# Mutating an antibody Fv against a Bellilinea DUF6922 protein

Our target is a DUF6922 domain-containing protein from Bellilinea: MTNSDRTGLPEFLRSLFWDVDFNRLNWDAHREYIAGRILESGNWNAIRWLRTTWGDDALRAYLLSRKGRGLSPPQLRYWQVVLNLPSDEVDVWIARLKTGIWEKRISG

Our starting Fv, numbered sequentially along each chain: VH: DVQLQESGPGLVKPSQSLSLTCTVTGYESPPNFTPNWIRQFPGNKLEWMGYIIIEYMDNYNPSLKSRISITRDTSKNQFFLQLNSVTTEDTATYYCAISYKKNVYWGQGTLVTVSA VL: DIVLTQSPTIMSVSPGEKVTLTCSASSSVSKSKMYWYQQKPGSSPKVWIYSTSNLASGVPARFSGSGSGTSYSLTISSMEAEDAASYFCLQIGQGRRTFGGGTKLELK

Folding the sequences together gives this model.
């Protein structure tokens, strides 16, 4: 990190981080929080920014370490294809979600 | 269903610290949520105390900033309130809450009385 | 911080009457950041109206919300006994959350 600790977040992300002080968010300091929110609820512009900013290798490692937590089955299949995630692991992640009522209640 | 439950001592002596735990349940895979603490005084006034995001960002009510700490243990889906140097004016019902995916979920509240 | 003022502190209303609760802000609040909570004795506050005018799930259609800038209101078109409760406005702008003092709505 060669530059100041100023926020590096584009303004279009502000509405996604409605529940915190967006002006205090910093990519370098808050990567996992920011990435998690974008992966869970981001639109296509947010996803593209995340892939460009963090890179697919880092995203792959992040999703594997979280075991796909917070994502819906369609999102997990998308990332399985895009990031070449192991299909047997993604199958397990999706099966876990189908036994839980959590995702249905939250997405409504 | 996502559920929150406050726990901790209901009685605290003046000048000591108030410590509460919030346990979040109702899902298999823990979400990326934002912990909050709110209290309600006798007479029903509500006061937002603060929130945190992971490790490096807190936003506390300025009136409490010198005495408050909110922390989180993601491995147990728990987060915590510590309020130091309490007085009888800190007697209130304490609620934990989380913000998650455009919703806010509240605990049921726990009364804490500060009395000699 | 933005101060939210609700008056009166207590309002007594007969069944079938129209009720309007007001919330005044010390400075402008975005419509997307203004909320109303209902609280009955012995229970935690519950989101009643979000983003100024959207009813939370399960809220009867007789409720509505409106406002902009520094002036917001919650309206009940015809008072029912179950509507007796305390109502609080909340702003969540800038990440610093402040509640109004509340109005206790009583059935006459």
């Amino acid at each position: 990190m060669t530059n100041s600790d100023r926020t590096g977040l584009p303004e279009f992300l502000r509405s996604l981080f409605w529940d915190v002080d967006f002006n205090r968010l910093n990519w370098d300091a808050h990567r996992e929080y920011i990435a998690g929110r974008i992966l869970e609820s981001g639109n296509w512009n947010a996803i593209r920014w995340l892939r460009t900013t963090w890179g697919d290798d880092a995203l792959r490692a992040y999703l594997l370490s979280r075991k796909g937590r917070g994502l819906s089955p369609p999102q997990l299949r998308y990332w399985q294809v895009v990031l070449n995630l192991p299909s047997d692991e993604v199958d397990v992640w999706i099966a876990r979600l189908k036994t839980g009522i959590w995702e249905k209640r939250i997405s409504g | 269903d996502v559920q929150l439950q406050e726990s901790g001592p209901g009685l605290v002596k003046p000048s000591q610290s108030l410590s509460l735990t919030c346990t979040v349940t109702g899902y298999e895979s823990p979400p990326n949520f934002t912990p909050n603490w709110i209290r309600q005084f006798p007479g029903n006034k509500l006061e937002w105390m603060g929130y945190i995001i992971i490790e490096y960002m807190d936003n506390y009510n300025p009136s409490l900033k010198s005495r408050i700490s909110i922390t989180r243990d993601t491995s147990k889906n728990q987060f915590f309130l510590q309020l130091n140097s309490v007085t009888t004016e800190d007697t209130a019902t304490y609620y934990c809450a989380i913000s998650y995916k455009k919703n806010v979920y509240w605990g049921q509240g726990t009364l804490v009385t500060v009395s000699a | 911080d933005i101060v939210l003022t609700q008056s009166p502190t207590i309002m007594s209303v007969s069944p079938g009457e129209k009720v309007t609760l007001t919330c005044s802000a010390s400075s402008s609040v975005s419509k997307s950041k203004m909320y109303w909570y209902q609280q009955k004795p012995g229970s935690s506050p519950k989101v009643w109206i979000y983003s100024t005018s959207n009813l939370a799930s399960g809220v009867p259609a007789r409720f509505s919300g409106s406002g902009s800038g520094t002036s917001y209101s919650l309206t009940i078109s015809s008072m029912e006994a179950e509507d007796a409760a305390s109502y609080f406005c909340l702003q969540i702008g800038q990440g610093r959350r402040t509640f109004g003092g509340g109005t206790k709505l009583e059935l006459k």

Every structure and binding effect here, however believable, is predicted rather than measured.

## Heavy-chain N32→G and I54→Y

With heavy-chain N32→G and I54→Y, the mutant ranks better than the start. Position 32 trades packing against target Y33 for a backbone hydrogen bond to target R37, perhaps because glycine allows a closer approach. The tyrosine packs against and hydrogen-bonds to target E32, where isoleucine had no steady partner. Heavy-chain T34 and Y100 also gain hydrogen bonds to target R37 and E40, respectively. We carry both mutations forward in the working design.

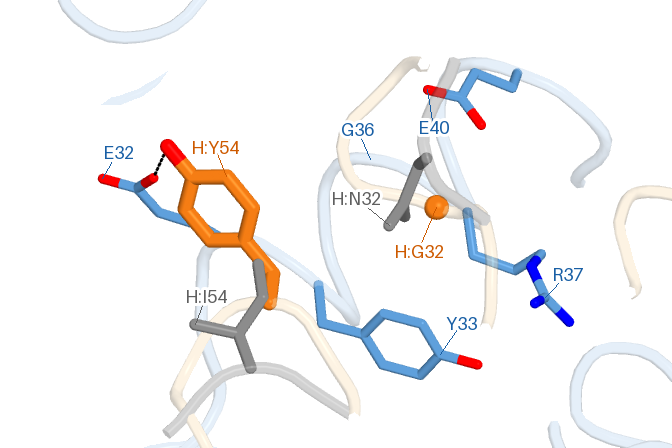
Heavy-chain N32→G and I54→Y, old side chains gray and new ones orange, with target E32, Y33 and R37 in blue. Each close-up shows one of several predicted models, with close polar atoms joined by dashes; the discussion ignores those that don't recur across predictions.

## Heavy-chain P31→G and K102→R

Heavy-chain P31→G with K102→R ranks worse than the working design. The proline rested against target R66, while the lysine only grazed target W18. The mutant cannot be placed reliably, so its contacts are unknown.

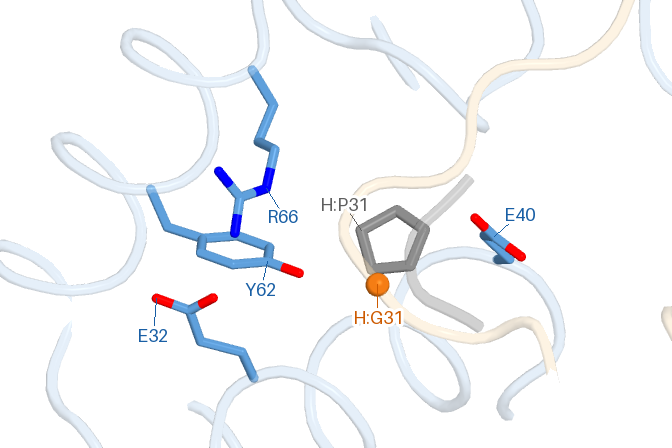
Heavy-chain P31→G with target E32, E40, Y62 and R66.

## Heavy-chain P31→G and F33→L

Pair heavy-chain P31→G with F33→L, and the mutant ranks worse. Glycine gives up the packing against target R66; leucine, like phenylalanine, just brushes target Y33. The binder shifts: heavy-chain S29 gains a hydrogen bond to target E40, but heavy-chain I53 and Y54 lose target H30 and E32, respectively.

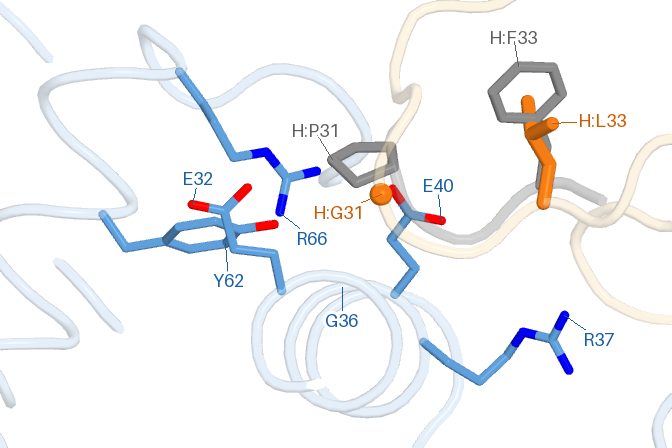
Heavy-chain P31→G and F33→L with target E32, G36, R37 and R66.

## Heavy-chain P31→G and N59→Q

Combining heavy-chain P31→G and N59→Q also ranks worse. Position 59 skims target D21 and R24 either way, while position 31 loosens its contact with target R66. Proline's rigid ring may both supply packing and steady the loop.

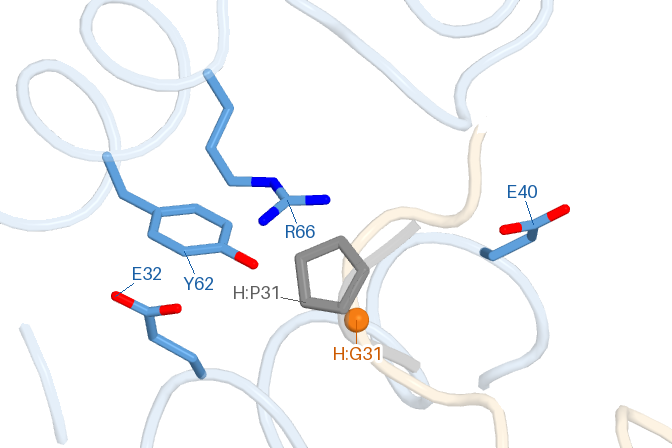
Heavy-chain P31→G beside target Y62 and R66.

## Heavy-chain M57→L and K102→R

For heavy-chain M57→L with K102→R, the ranking is worse. Methionine lay against target R24, L25 and H30; leucine finds no lasting contact, perhaps lacking the reach. Position 102 still only grazes target W18. Elsewhere contacts come and go, with heavy-chain Y54 losing its hydrogen bond to target E32.

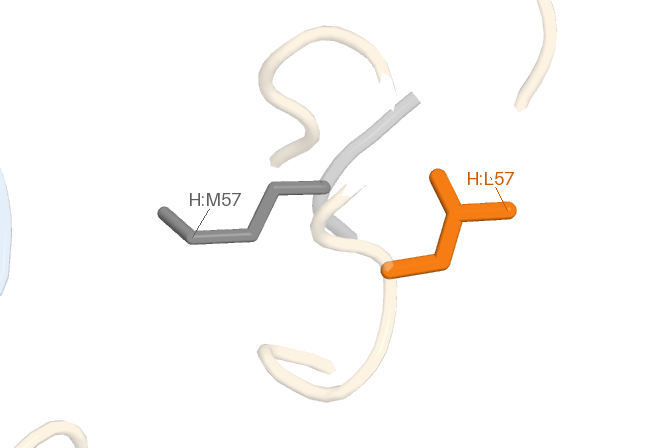
Heavy-chain M57→L, the old binder overlaid on the new pose, with no target residue near enough to draw.

## Heavy-chain P31→G and light-chain Q94→K

The mutant carrying heavy-chain P31→G and light-chain Q94→K ranks worse. It removes the proline beside target R66 and adds positive charge where glutamine hardly reached target D21. No dependable pose emerges to explain the result.

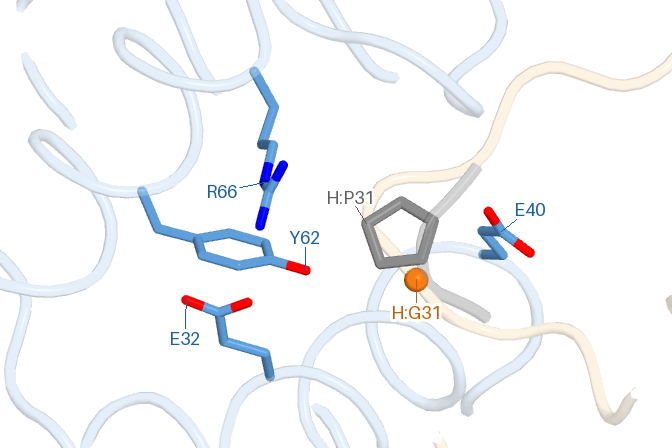
Heavy-chain P31→G near target E32, E40 and R66.

## Heavy-chain P31→G and M57→L

Together, heavy-chain P31→G and M57→L rank far worse, and the placement is uncertain. The proline met target R66 and the methionine met target R24, L25 and H30, so separate loops may be losing support at once.

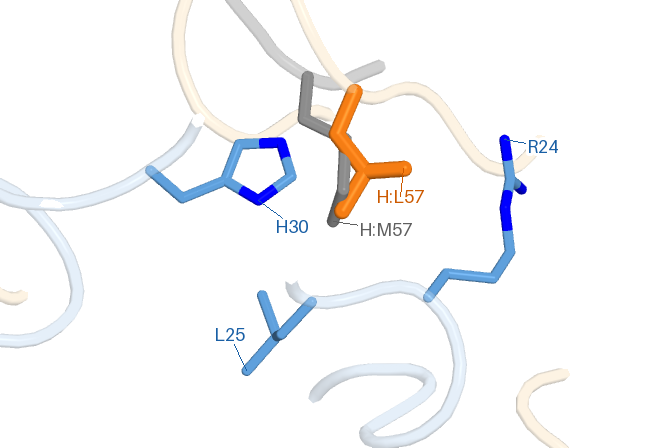
Heavy-chain M57→L with target R24, L25 and H30.

## Heavy-chain G32→D and E55→N

Heavy-chain G32→D plus E55→N ranks worse, without a trustworthy pose. Aspartate may crowd the spot where glycine's backbone bonded to target R37. The glutamate hydrogen-bonded to the backbone of target R31, E32 and Y33, near the start of a helix, where negative charge generally suits better than a neutral amide.

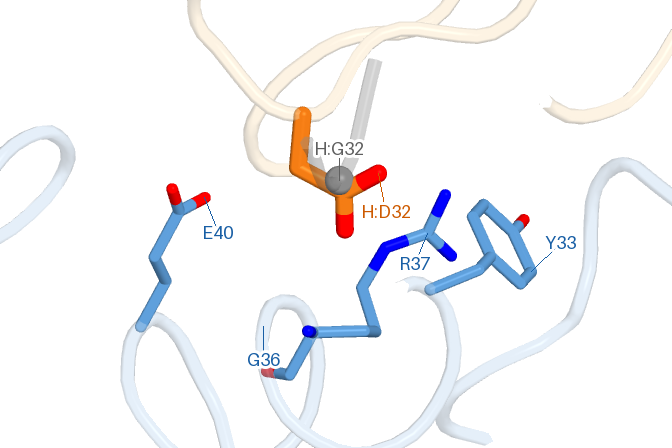
Heavy-chain G32→D with target Y33, G36, R37 and E40.

## Heavy-chain Y51→S and I53→Y

With heavy-chain Y51→S and I53→Y, we get a far worse ranking and no reliable placement. The original tyrosine leaned on target V20 and hydrogen-bonded to target D21's backbone, probably beyond serine's reach. The new tyrosine may overfill isoleucine's place against target H30 and Y33.

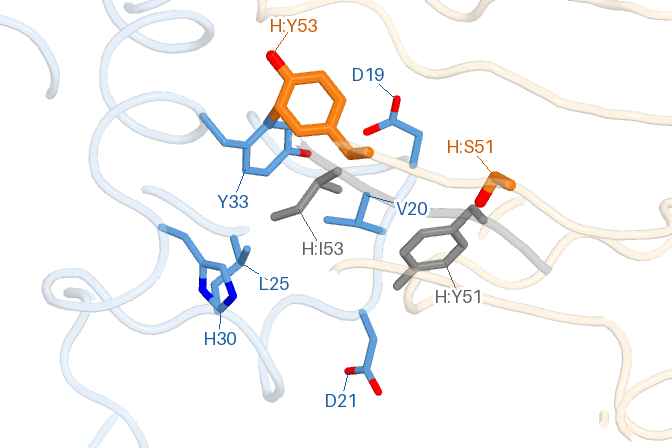
Heavy-chain Y51→S and I53→Y with target V20, D21, H30 and Y33.

## Heavy-chain Y51→D and Y105→F

Heavy-chain Y51→D alongside Y105→F ranks far worse, leaving the pose unresolved. Aspartate removes the ring against target V20 and could repel target D19 and D21. Yet heavy-chain Y105 touched target R105, so its lost hydroxyl may matter too.

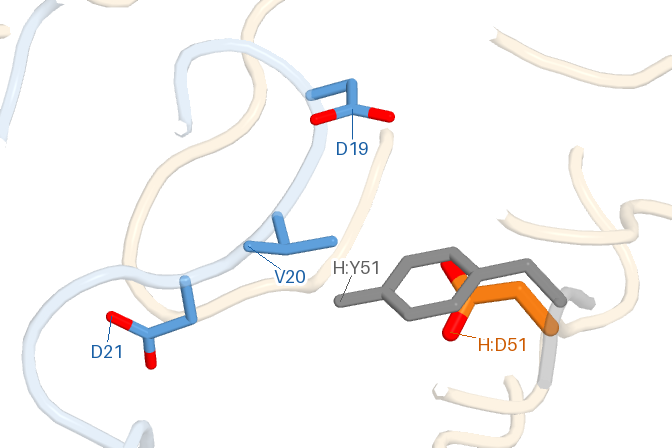
Heavy-chain Y51→D with target D19, V20 and D21.

## Heavy-chain E55→L and S99→V

Introduce heavy-chain E55→L and S99→V, and the mutant ranks far worse. We have no credible pose, but these hydrocarbon side chains cannot reproduce glutamate's hydrogen bonds to the target backbone or serine's to target D19.

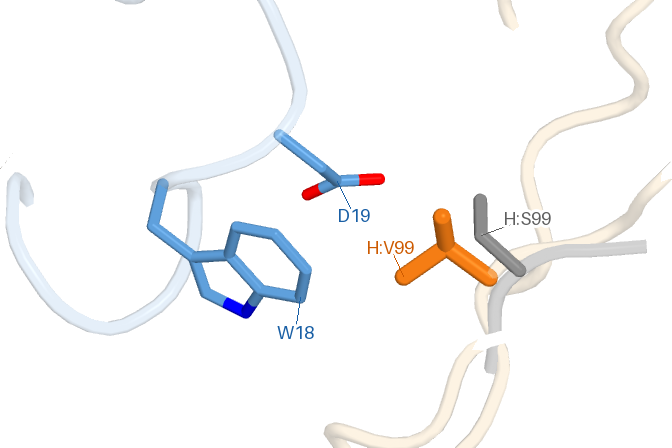
Heavy-chain S99→V with target W18 and D19.

## Heavy-chain S99→H and light-chain K33→E

Heavy-chain S99→H with light-chain K33→E ranks about the same, and we keep neither. Histidine preserves packing against target W18 and D19 but drops serine's hydrogen bond, suggesting that bond is dispensable. Light-chain position 33 loses its faint touch on target W18, and heavy-chain Y100 its hydrogen bond to target E40.

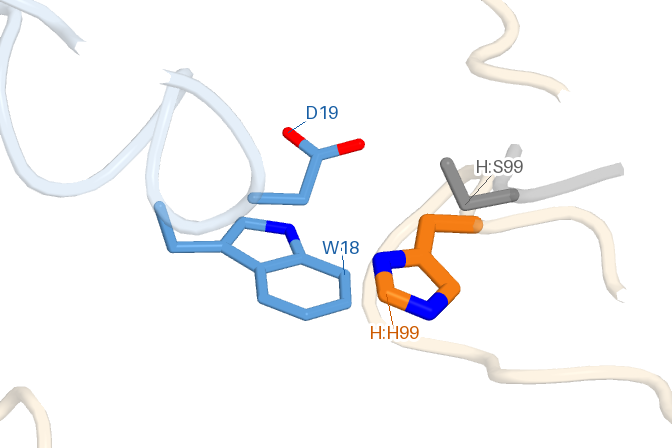
Heavy-chain S99→H beside target W18 and D19.

## Heavy-chain D58→T and K102→R

Heavy-chain D58→T with K102→R ranks far better, and both join the working design. Threonine keeps the backbone hydrogen bond to target R24, and arginine, like lysine, only grazes target W18. Heavy-chain P31 picks up target E32, while heavy-chain M57 releases target L25. These small changes don't explain so large a gain. Shedding negative charge might suit a site carrying target D19 and D21, but that is conjecture.

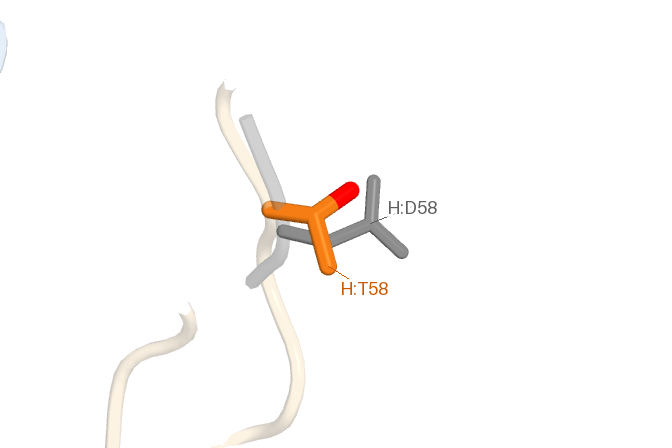
Heavy-chain D58→T, with no target residue close enough to show.

## Heavy-chain Y54→F and S99→F

Adding heavy-chain Y54→F and S99→F ranks far worse than this new working design. Position 54 keeps target E32 but loses target Y33, and heavy-chain P30 leaves target G70. Position 99 still meets target W18 and D19, without the hydrogen bond. The histidine mutant tolerated that loss, so phenylalanine's nonpolar bulk, or the missing hydroxyl at 54, seems a likelier cause.

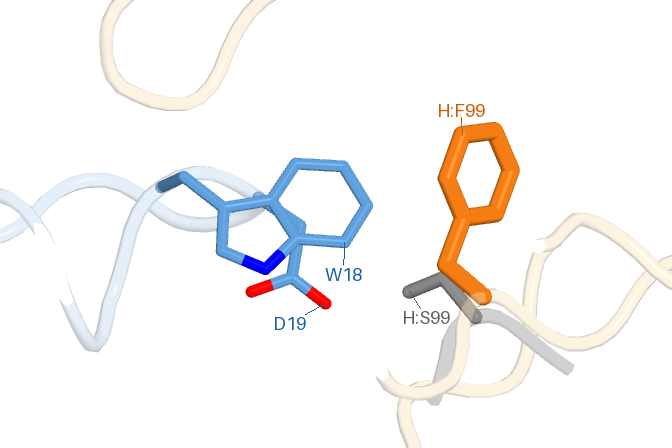
Heavy-chain S99→F near target W18 and D19.

## Heavy-chain Y27→V and I53→V

The ranking for heavy-chain Y27→V with I53→V is far worse, and the pose is in doubt. Tyrosine lay against target W102, and isoleucine against target H30 and Y33. Valine may be too small in either place.

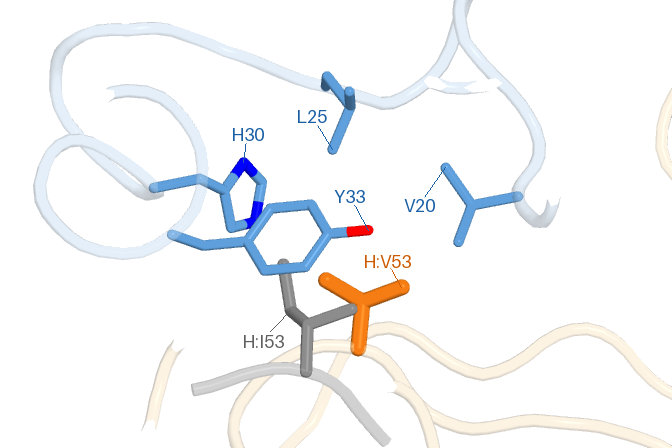
Heavy-chain I53→V with target V20, L25, H30 and Y33.

## Heavy-chain E55→D and N59→Q

With heavy-chain E55→D and N59→Q, the mutant ranks better, and we keep both. The shorter acid retains hydrogen bonds to the backbone of target E32 and Y33, though not R31; position 59 stays peripheral. Heavy-chain G32 gains a backbone hydrogen bond to target E40, heavy-chain M57 recovers target L25, and heavy-chain P31 loses target E32. The loops may sit more snugly, though we cannot credit either mutation alone.

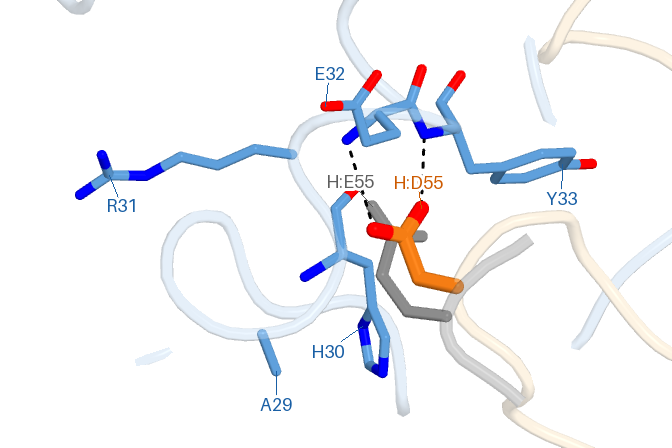
Heavy-chain E55→D with target H30, R31, E32 and Y33.

## What this target wants

The best design carries heavy-chain N32→G, I54→Y, E55→D, D58→T, N59→Q and K102→R. It ranks far better than the start, with a confidently predicted interface: VH: DVQLQESGPGLVKPSQSLSLTCTVTGYESPPGFTPNWIRQFPGNKLEWMGYIIYDYMTQYNPSLKSRISITRDTSKNQFFLQLNSVTTEDTATYYCAISYKRNVYWGQGTLVTVSA VL: DIVLTQSPTIMSVSPGEKVTLTCSASSSVSKSKMYWYQQKPGSSPKVWIYSTSNLASGVPARFSGSGSGTSYSLTISSMEAEDAASYFCLQIGQGRRTFGGGTKLELK

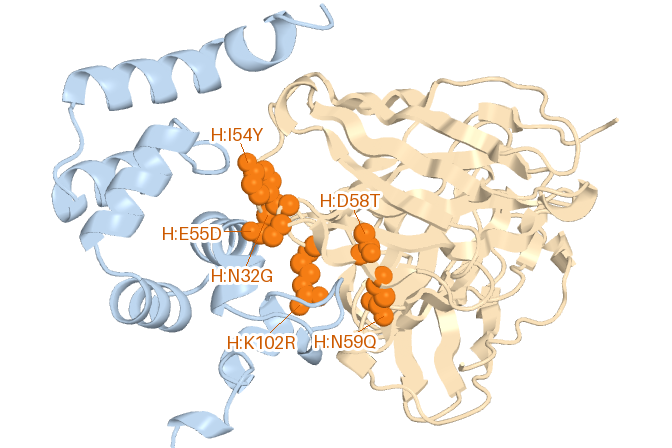
The final complex, target pale blue and binder pale orange, with changed side chains as orange spheres.

So what do the predictions favor, remembering that every mutation comes paired? In the first heavy-chain loop, they favor rigid P31 against target R66 and tiny G32 offering its backbone to target R37 and E40.

In the second, they favor heavy-chain tyrosines at 51, against target V20, and 54, against target E32, Y33 and R66. Hydrophobic heavy-chain I53 and M57 cover target H30, an acid at 55 meets the helix backbone, and neutral threonine suits 58.

Around target W18 and D19, the favored design keeps small, polar heavy-chain S99, supported by heavy-chain T34 and R102 and light-chain Y35, I92 and R97.

On the heavy chain, the predictions discourage glycine at 31, aspartate at 32, small residues at 51, resizing 53, neutralizing 55, leucine at 57 and nonpolar side chains at 99.